Student: The target is an AMP-binding enzyme C-terminal domain-containing protein from Amniota: SAAWKEPWAGPCAGAELSLCSPRYRIGPFEVESALIEHPAVAEAAVVSSPDPVRGEVVKAFIVVTPAFVSHDREKLTLELQQHVKKATAPYKYPRKVEFVQDLPKTVSGKIQRKVLKNKEWARV

The starting binder is an antibody Fv, numbered sequentially along each chain: VH: EVQLQQSGPELVKPGASVKISCKASGYTFTSQNYHWVKQSHGKSLEWVGYTDWLDGETGYNQKFKSKATLTLDNSSRTAYMELRSLTSEDSAVYYCVRVISYNWDKFKDYWGQGTTLTVSS VL: DIKMTQSPSSMYASLGERVTITCKASQGKYNWLSWFQQKPGKSPKTLIYRASNLADGVPSRFSGSGSGQDYSLTISSLEYEDMGIYYCLQWSYNTNTFGAGTKLELK

Predicted structure:
Amino acid sequence: SAAWKEPWAGPCAGAELSLCSPRYRIGPFEVESALIEHPAVAEAAVVSSPDPVRGEVVKAFIVVTPAFVSHDREKLTLELQQHVKKATAPYKYPRKVEFVQDLPKTVSGKIQRKVLKNKEWARV
Amino acid sequence: EVQLQQSGPELVKPGASVKISCKASGYTFTSQNYHWVKQSHGKSLEWVGYTDWLDGETGYNQKFKSKATLTLDNSSRTAYMELRSLTSEDSAVYYCVRVISYNWDKFKDYWGQGTTLTVSS
Amino acid sequence: DIKMTQSPSSMYASLGERVTITCKASQGKYNWLSWFQQKPGKSPKTLIYRASNLADGVPSRFSGSGSGQDYSLTISSLEYEDMGIYYCLQWSYNTNTFGAGTKLELK
Repeated sequence: SAAWKEPWAGPCAGAELSLCSPRYRIGPFEVESALIEHPAVAEAAVVSSPDPVRGEVVKAFIVVTPAFVSHDREKLTLELQQHVKKATAPYKYPRKVEFVQDLPKTVSGKIQRKVLKNKEWARV
Repeated sequence: EVQLQQSGPELVKPGASVKISCKASGYTFTSQNYHWVKQSHGKSLEWVGYTDWLDGETGYNQKFKSKATLTLDNSSRTAYMELRSLTSEDSAVYYCVRVISYNWDKFKDYWGQGTTLTVSS
Repeated sequence: DIKMTQSPSSMYASLGERVTITCKASQGKYNWLSWFQQKPGKSPKTLIYRASNLADGVPSRFSGSGSGQDYSLTISSLEYEDMGIYYCLQWSYNTNTFGAGTKLELK
């Protein structure tokens, strides 16, 4: 059956003038799931990021797989963005991508997306 | 190095339309937007709108929403601004601007050379 | 709507003088303000982005300050090549707004 789209957990989900369509809201997990399907992605975390052009945008933090460590980061960014665009709504791709060595985790291994989001918004 | 080359000057009659182009060269793909800026002779600058470099999403200054149409041809790395129903008030220099936003600490823009539009009866 | 009040509209200054130009936004939360210099017949050139960050290749005598609604551009010691028109721009998504400009002329 057609699943109801979850409200976006970050600011992008509620913003009619940002990357999210009123008819379609893409939660961070949908974007993360699409990213994880790509062979270059070992781990992904998606948060909102403040942006002068759109107010806020979807940003992905990516840990690359060993096979892709030496790949050109700009080309890989485009490849990941196009992958998400095809796998979700075209305008829902992460407008920003940052490659990191690791992601912040709890002692149980759960990714701390709120830590990432808070750090993003503290820079403003 | 990023460079933007705009189409040459235009002299047009009132009521006509014009399409100004902005071709990007000298870079690899990265997340960025094309913005358009109007400079009226002897007056301040006005932001017209943007086009997303990857999917063509646009945003407009409300003042220009009925005047301008912004498009992108990714295959030619060229952004376009079409201005319609031209009047003498549309006579201006129009700039394209590529805006790159990496993260919080970085924000770069690159300006085209400008395209002069003269609307004359 | 957002209104940018840029002051002064024009000024004369001597070589070596400290020059300050201001912009006041009617609204604003962030420091997403840029300063541009434009010389006759040329495209604007970015001097400062995000209120206080010096753009690549811009001399260190230029500096910016401010946040929220009040912003300043300072030239610590005016040089001959600094003559031109200066503009501010507040990036506030579909309401991006330029100041009216400040013409800086040699005394």

Where do they meet?

Tutor: All structures and outcomes here are computed predictions, not laboratory measurements. In CDR-H2, heavy Asp52, Asp55 and Glu57 face a basic patch formed by target Arg54 and Arg95, beside Tyr93. Light Trp32, Trp91 and Tyr93 cover the target stretch from Pro50 to Gly55. CDR-H1 reaches helical target residues Glu74 and Gln81, while heavy Trp104 lies against the target's C-terminal end.

Student: What happens with heavy D52S/light W32K?

Tutor: The pair is predicted to weaken binding. Heavy Asp52 had salt bridges to both target arginines and a hydrogen bond to target Tyr93, while light Trp32 covered target Pro50, Asp51 and Pro52. The variant has no reliable pose, and either loss could be responsible.

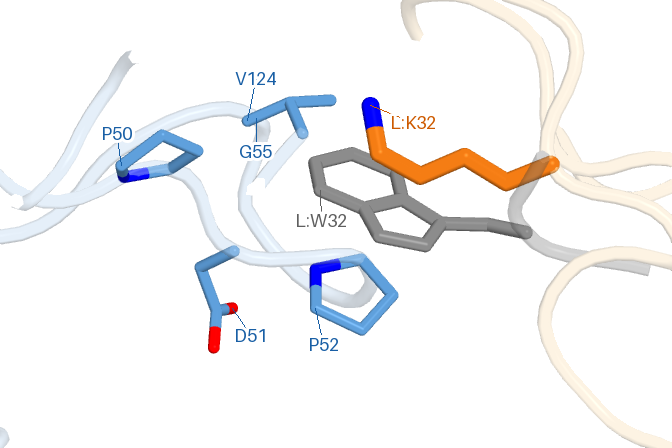
Light W32K is overlaid on the earlier pose near target Pro50, Asp51 and Pro52, with the old side chain gray, the new one orange and target residues blue. Here and below, any dashes link polar atoms that lie close in one sampled model; the text counts only contacts that most of the models share.

Student: What about heavy N33W/S101W?

Tutor: It is inferior by the score. Heavy Asn33 only grazed target Arg54, and heavy Ser101 target Lys96. Two indole rings may be too bulky here, but the variant cannot be placed confidently enough to tell.

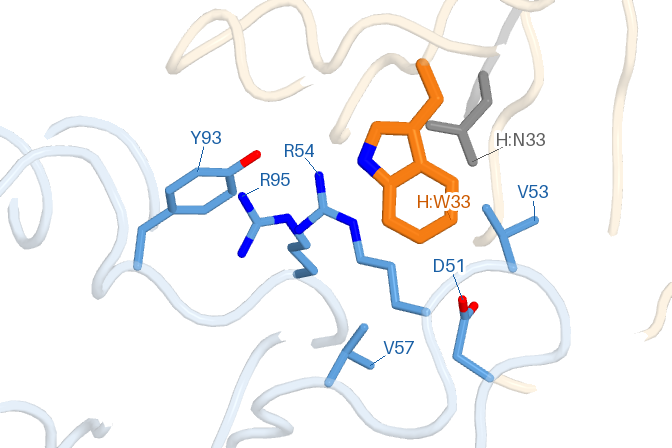
Heavy N33W is shown with target Val53, Arg54 and Arg95.

Student: And heavy T28R, in CDR-H1?

Tutor: It is predicted to be tolerated, with no real gain, so the baseline, our best design so far, stays. Heavy Thr28 hydrogen-bonded to target Glu74, whereas the arginine finds no lasting partner despite its complementary charge. Elsewhere, light Trp32 picks up target Gly55, and light Tyr93 loses its backbone hydrogen bond to target Pro52.

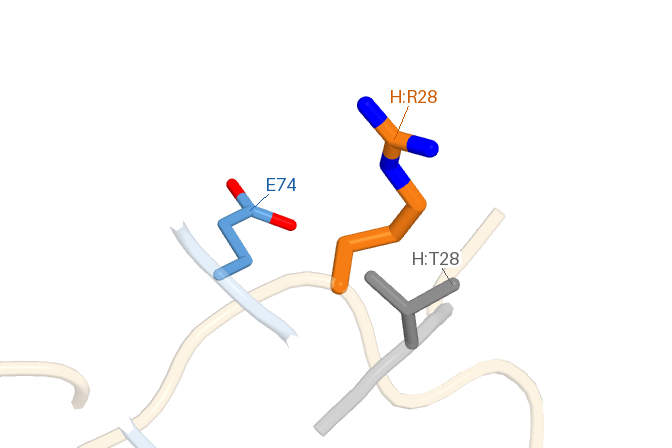
Heavy T28R is shown beside target Glu74.

Student: How does light Y93P fare, in CDR-L3?

Tutor: It is predicted to bind better and becomes the baseline. Proline keeps the tyrosine's packing against target Arg54 and Gly55 but gives up the backbone hydrogen bond to target Pro52. The contacts don't explain the gain; perhaps proline stiffens the loop in a suitable shape.

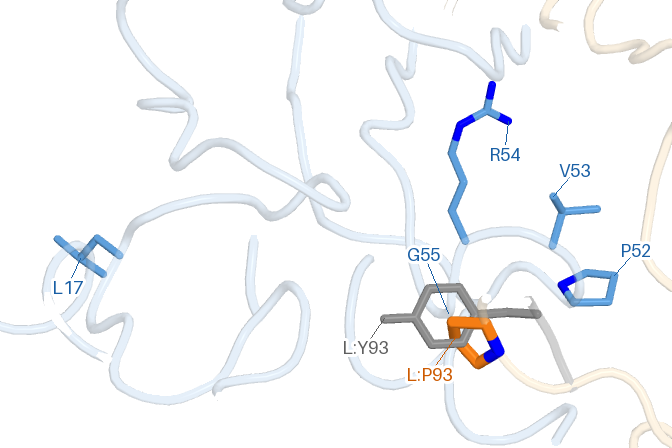
Light Y93P appears with target Pro52, Arg54 and Gly55.

Student: What does heavy D52Y/N103D do to that baseline?

Tutor: It is expected to reduce affinity sharply. Heavy Asn103 had no stable contact, while heavy Asp52 paired with target Arg54 and Arg95. Replacing that small acid with a large neutral ring is the likelier cause, though no dependable pose emerges and the round cannot separate the mutations.

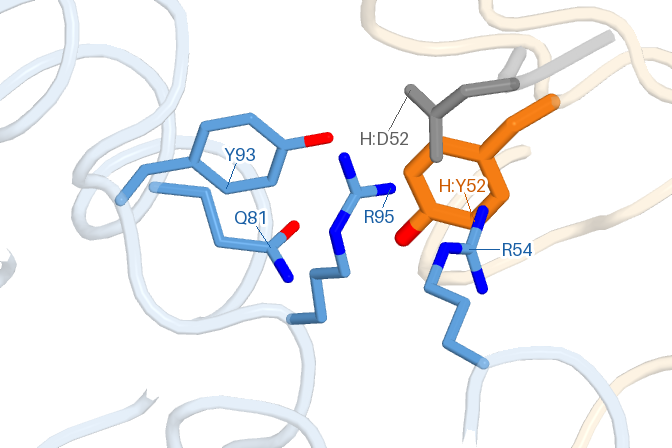
Heavy D52Y is drawn among target Arg54, Tyr93 and Arg95.

Student: And heavy L54V/D105E?

Tutor: This pair is predicted to be very damaging, leaving the placement uncertain. Heavy Leu54 rested against target Leu78, Gln81 and Tyr93, its backbone hydrogen-bonded to target Lys85. Heavy Asp105 merely brushed target Arg123. The shorter, beta-branched valine may fit poorly, but the longer glutamate could also contribute.

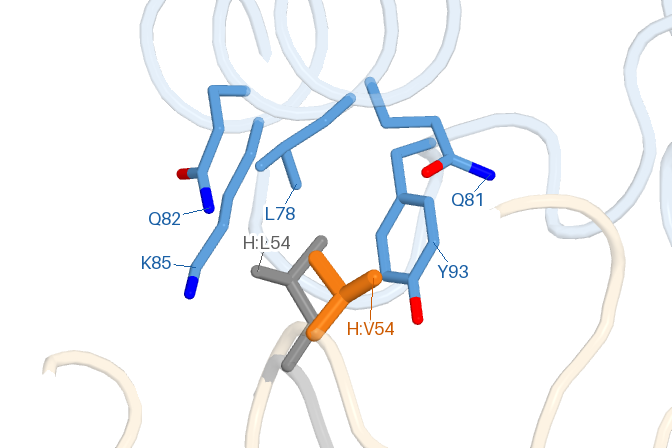
Heavy L54V is shown near target Leu78, Lys85 and Tyr93.

Student: What comes of light N96F?

Tutor: It is predicted to bind worse. Light Asn96 hardly reached target Pro52, whereas the phenylalanine lies against both Pro52 and Val53. Heavy Tyr102 also gains packing and a hydrogen bond with target Glu74. These added contacts leave the decline unexplained.

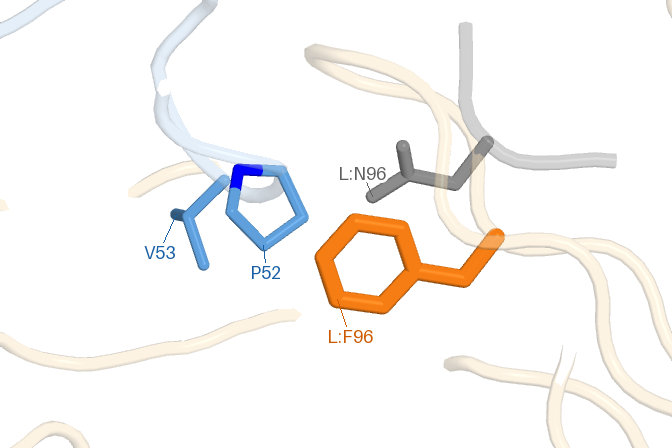
Light N96F appears beside target Pro52 and Val53.

Student: How about heavy D55Y?

Tutor: By the score, it is far inferior. Heavy Asp55 sat against target Tyr93 and formed a salt bridge with target Arg95; the variant has no trustworthy pose. This single mutation implicates the position directly, probably through lost charge, added bulk or both.

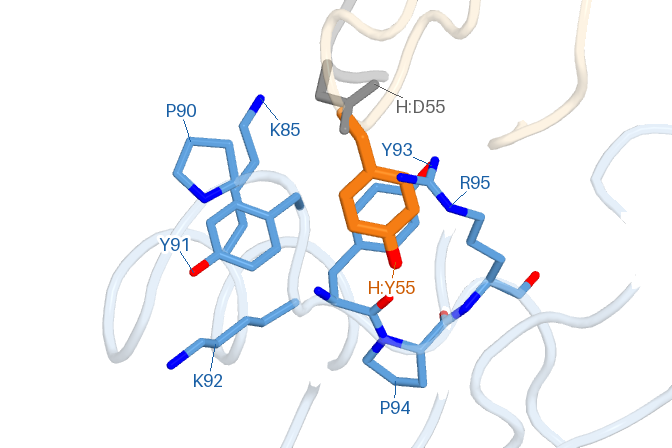
Heavy D55Y is overlaid on the earlier pose near target Lys85, Tyr93 and Arg95.

Student: What happens with heavy D52L/light Y30F?

Tutor: It is predicted to weaken binding greatly, and the new contacts cannot be assigned. Leucine resembles aspartate in shape but cannot pair with the target arginines. Light Tyr30 leaned on target Trp121 and Val124, which phenylalanine could plausibly still do, so suspicion falls mainly on the heavy mutation.

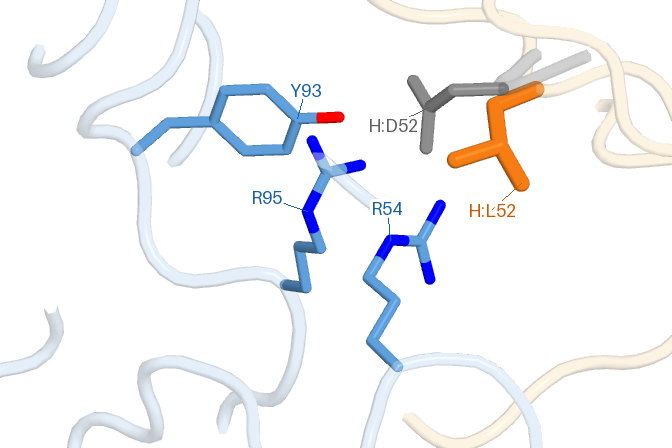
Heavy D52L is shown with target Arg54, Tyr93 and Arg95.

Student: And heavy Y27K/light W91R?

Tutor: That variant is predicted to bind far worse, with no settled pose. Heavy Tyr27 only skimmed target Glu74, but light Trp91 covered target Pro52 and Val53. A charged arginine probably suits that nonpolar surface poorly, although the lysine may share the blame.

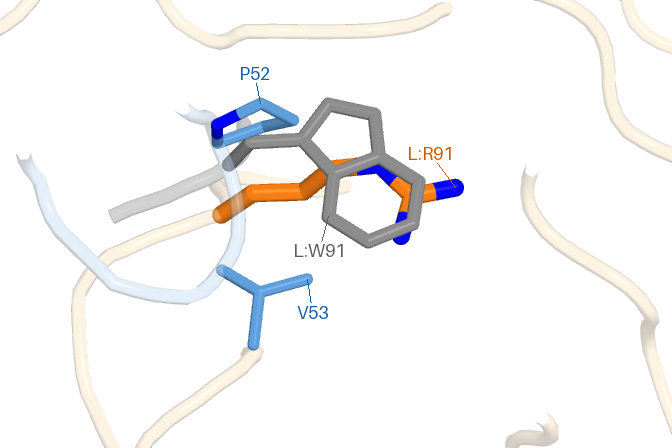
Light W91R is drawn beside target Pro52 and Val53.

Student: What does heavy Y27R do?

Tutor: It is expected to reduce affinity. The tyrosine's marginal contact with target Glu74 becomes a salt bridge, so the interface offers no explanation. The aromatic ring may instead help support CDR-H1.

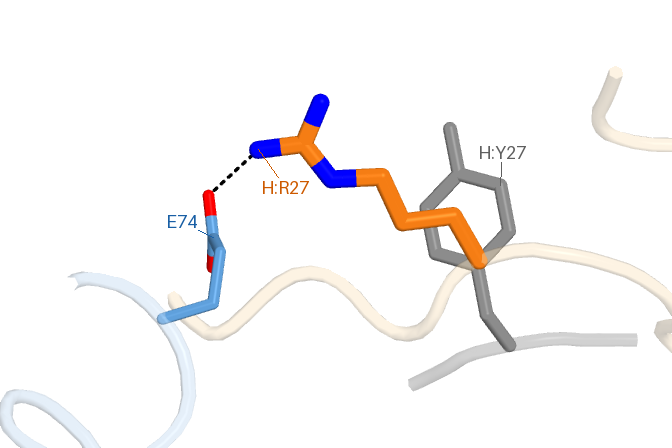
Heavy Y27R appears with target Glu74.

Student: And heavy F107W, in CDR-H3?

Tutor: This mutation is predicted to be advantageous and joins light Y93P in the baseline. Heavy Phe107 had no consistent target contact, whereas the larger tryptophan reaches target Pro52. Aromatic faces pack well against proline rings, which plausibly accounts for the gain.

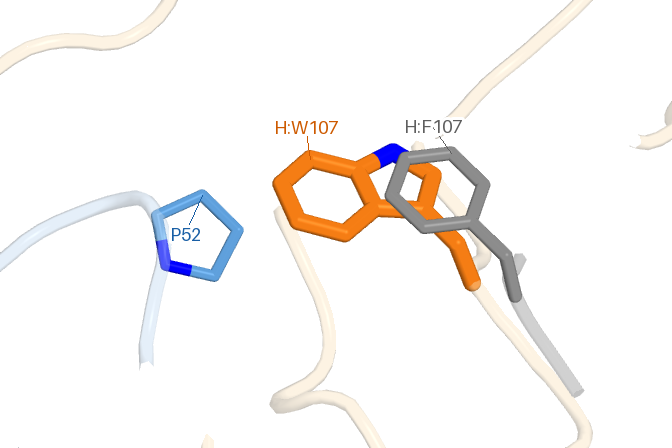
Heavy F107W is shown beside target Pro52.

Student: How does heavy D52Q/light W32Y fare?

Tutor: It is far inferior by the score and cannot be placed reliably. Glutamine can hydrogen-bond but lacks the charge that heavy Asp52 offered the target arginines. Tyrosine is smaller than light Trp32, which spanned target Pro50, Asp51, Pro52, Gly55 and Val124. Either change could matter.

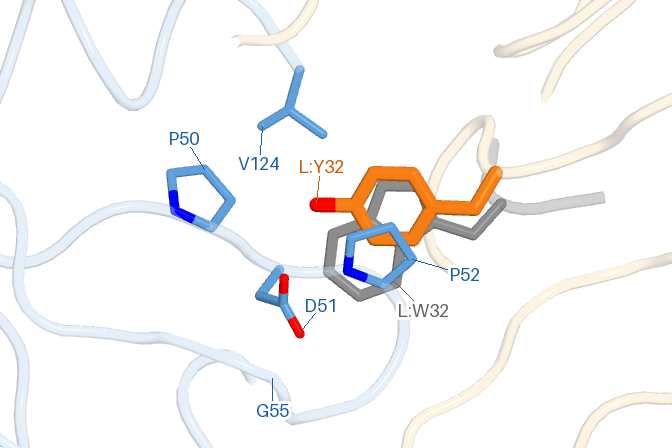
Light W32Y is drawn with target Pro50, Pro52 and Val124.

Student: What about heavy N33D/S101T?

Tutor: Together they are expected to enhance affinity, and both enter the baseline. Heavy Asn33 had a hydrogen bond to target Arg54; aspartate forms salt bridges with both Arg54 and Arg95. Heavy Ser101 had no steady partner; threonine hydrogen-bonds to target Asp51 and touches Pro52.

The neighbors adjust: heavy Asp55 and Glu57 lose their bridges to target Arg95, and heavy Glu57 gains one to target Lys92. Compact polar residues seem to fit where the tryptophans did not, but neither mutation can be credited alone.

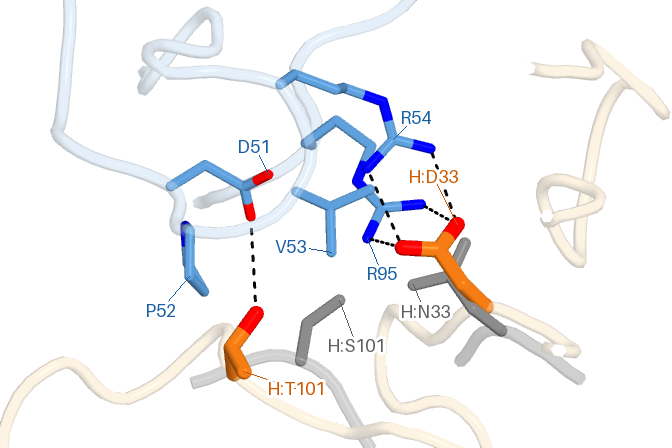
Heavy N33D/S101T is shown with target Asp51, Pro52, Arg54 and Arg95.

Student: And heavy F29Y/W53T?

Tutor: The pair is predicted to weaken binding. Heavy Phe29 lay across target Glu74, Lys75 and Leu78, and tyrosine keeps only Glu74. Heavy Trp53 touched target Leu78 and hydrogen-bonded to target Tyr93; threonine does neither. Heavy Ser31 also loses its hydrogen bonds, and target Arg95 switches from heavy Asp33 back to heavy Asp55 and Glu57. Reduced coverage of the helix is a plausible cause.

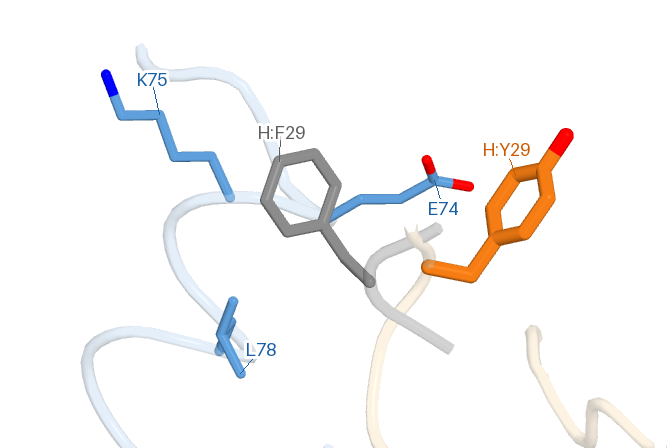
Heavy F29Y appears with target Glu74, Lys75 and Leu78.

Student: Which design is best overall?

Tutor: The one combining heavy N33D/S101T/F107W with light Y93P. It is predicted to bind far better than the start, with a confidently modelled interface.

Its sequence is: VH: EVQLQQSGPELVKPGASVKISCKASGYTFTSQDYHWVKQSHGKSLEWVGYTDWLDGETGYNQKFKSKATLTLDNSSRTAYMELRSLTSEDSAVYYCVRVITYNWDKWKDYWGQGTTLTVSS VL: DIKMTQSPSSMYASLGERVTITCKASQGKYNWLSWFQQKPGKSPKTLIYRASNLADGVPSRFSGSGSGQDYSLTISSLEYEDMGIYYCLQWSPNTNTFGAGTKLELK

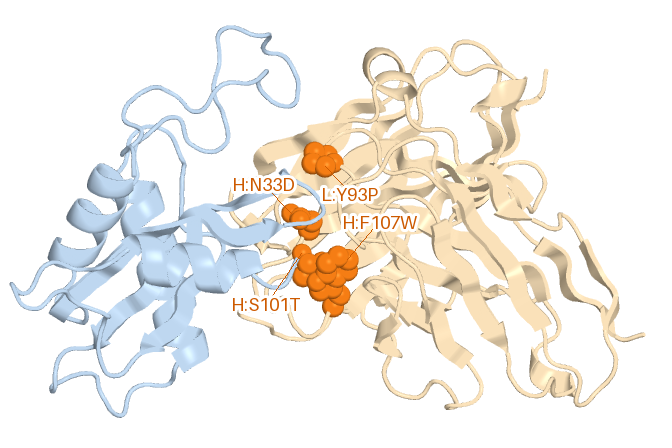
The whole final complex shows the target in pale blue and the binder in pale orange, with side chains that differ from the start as orange spheres.

Student: So what does this target want from a binder?

Tutor: The predictions favor acids facing target Arg54 and Arg95, supplied by heavy Asp33 and Asp52, with heavy Glu57 and a compact heavy Asp55 alongside. Every variant replacing heavy Asp52 fares worse, though each carries a second mutation.

Around target Pro52 and Val53, they favor aromatic rings: light Trp32 and Trp91, and heavy Tyr50 and Trp107. Small heavy Thr101 and rigid light Pro93 suit the same stretch. Against target Leu78, they favor the hydrophobic heavy Phe29, Trp53 and Leu54.

They argue against bulky rings in the acidic cluster and, less certainly, against positive charges replacing the light tryptophans. An extra contact is not enough by itself: heavy Y27R and light N96F both add contacts, yet are predicted to bind worse.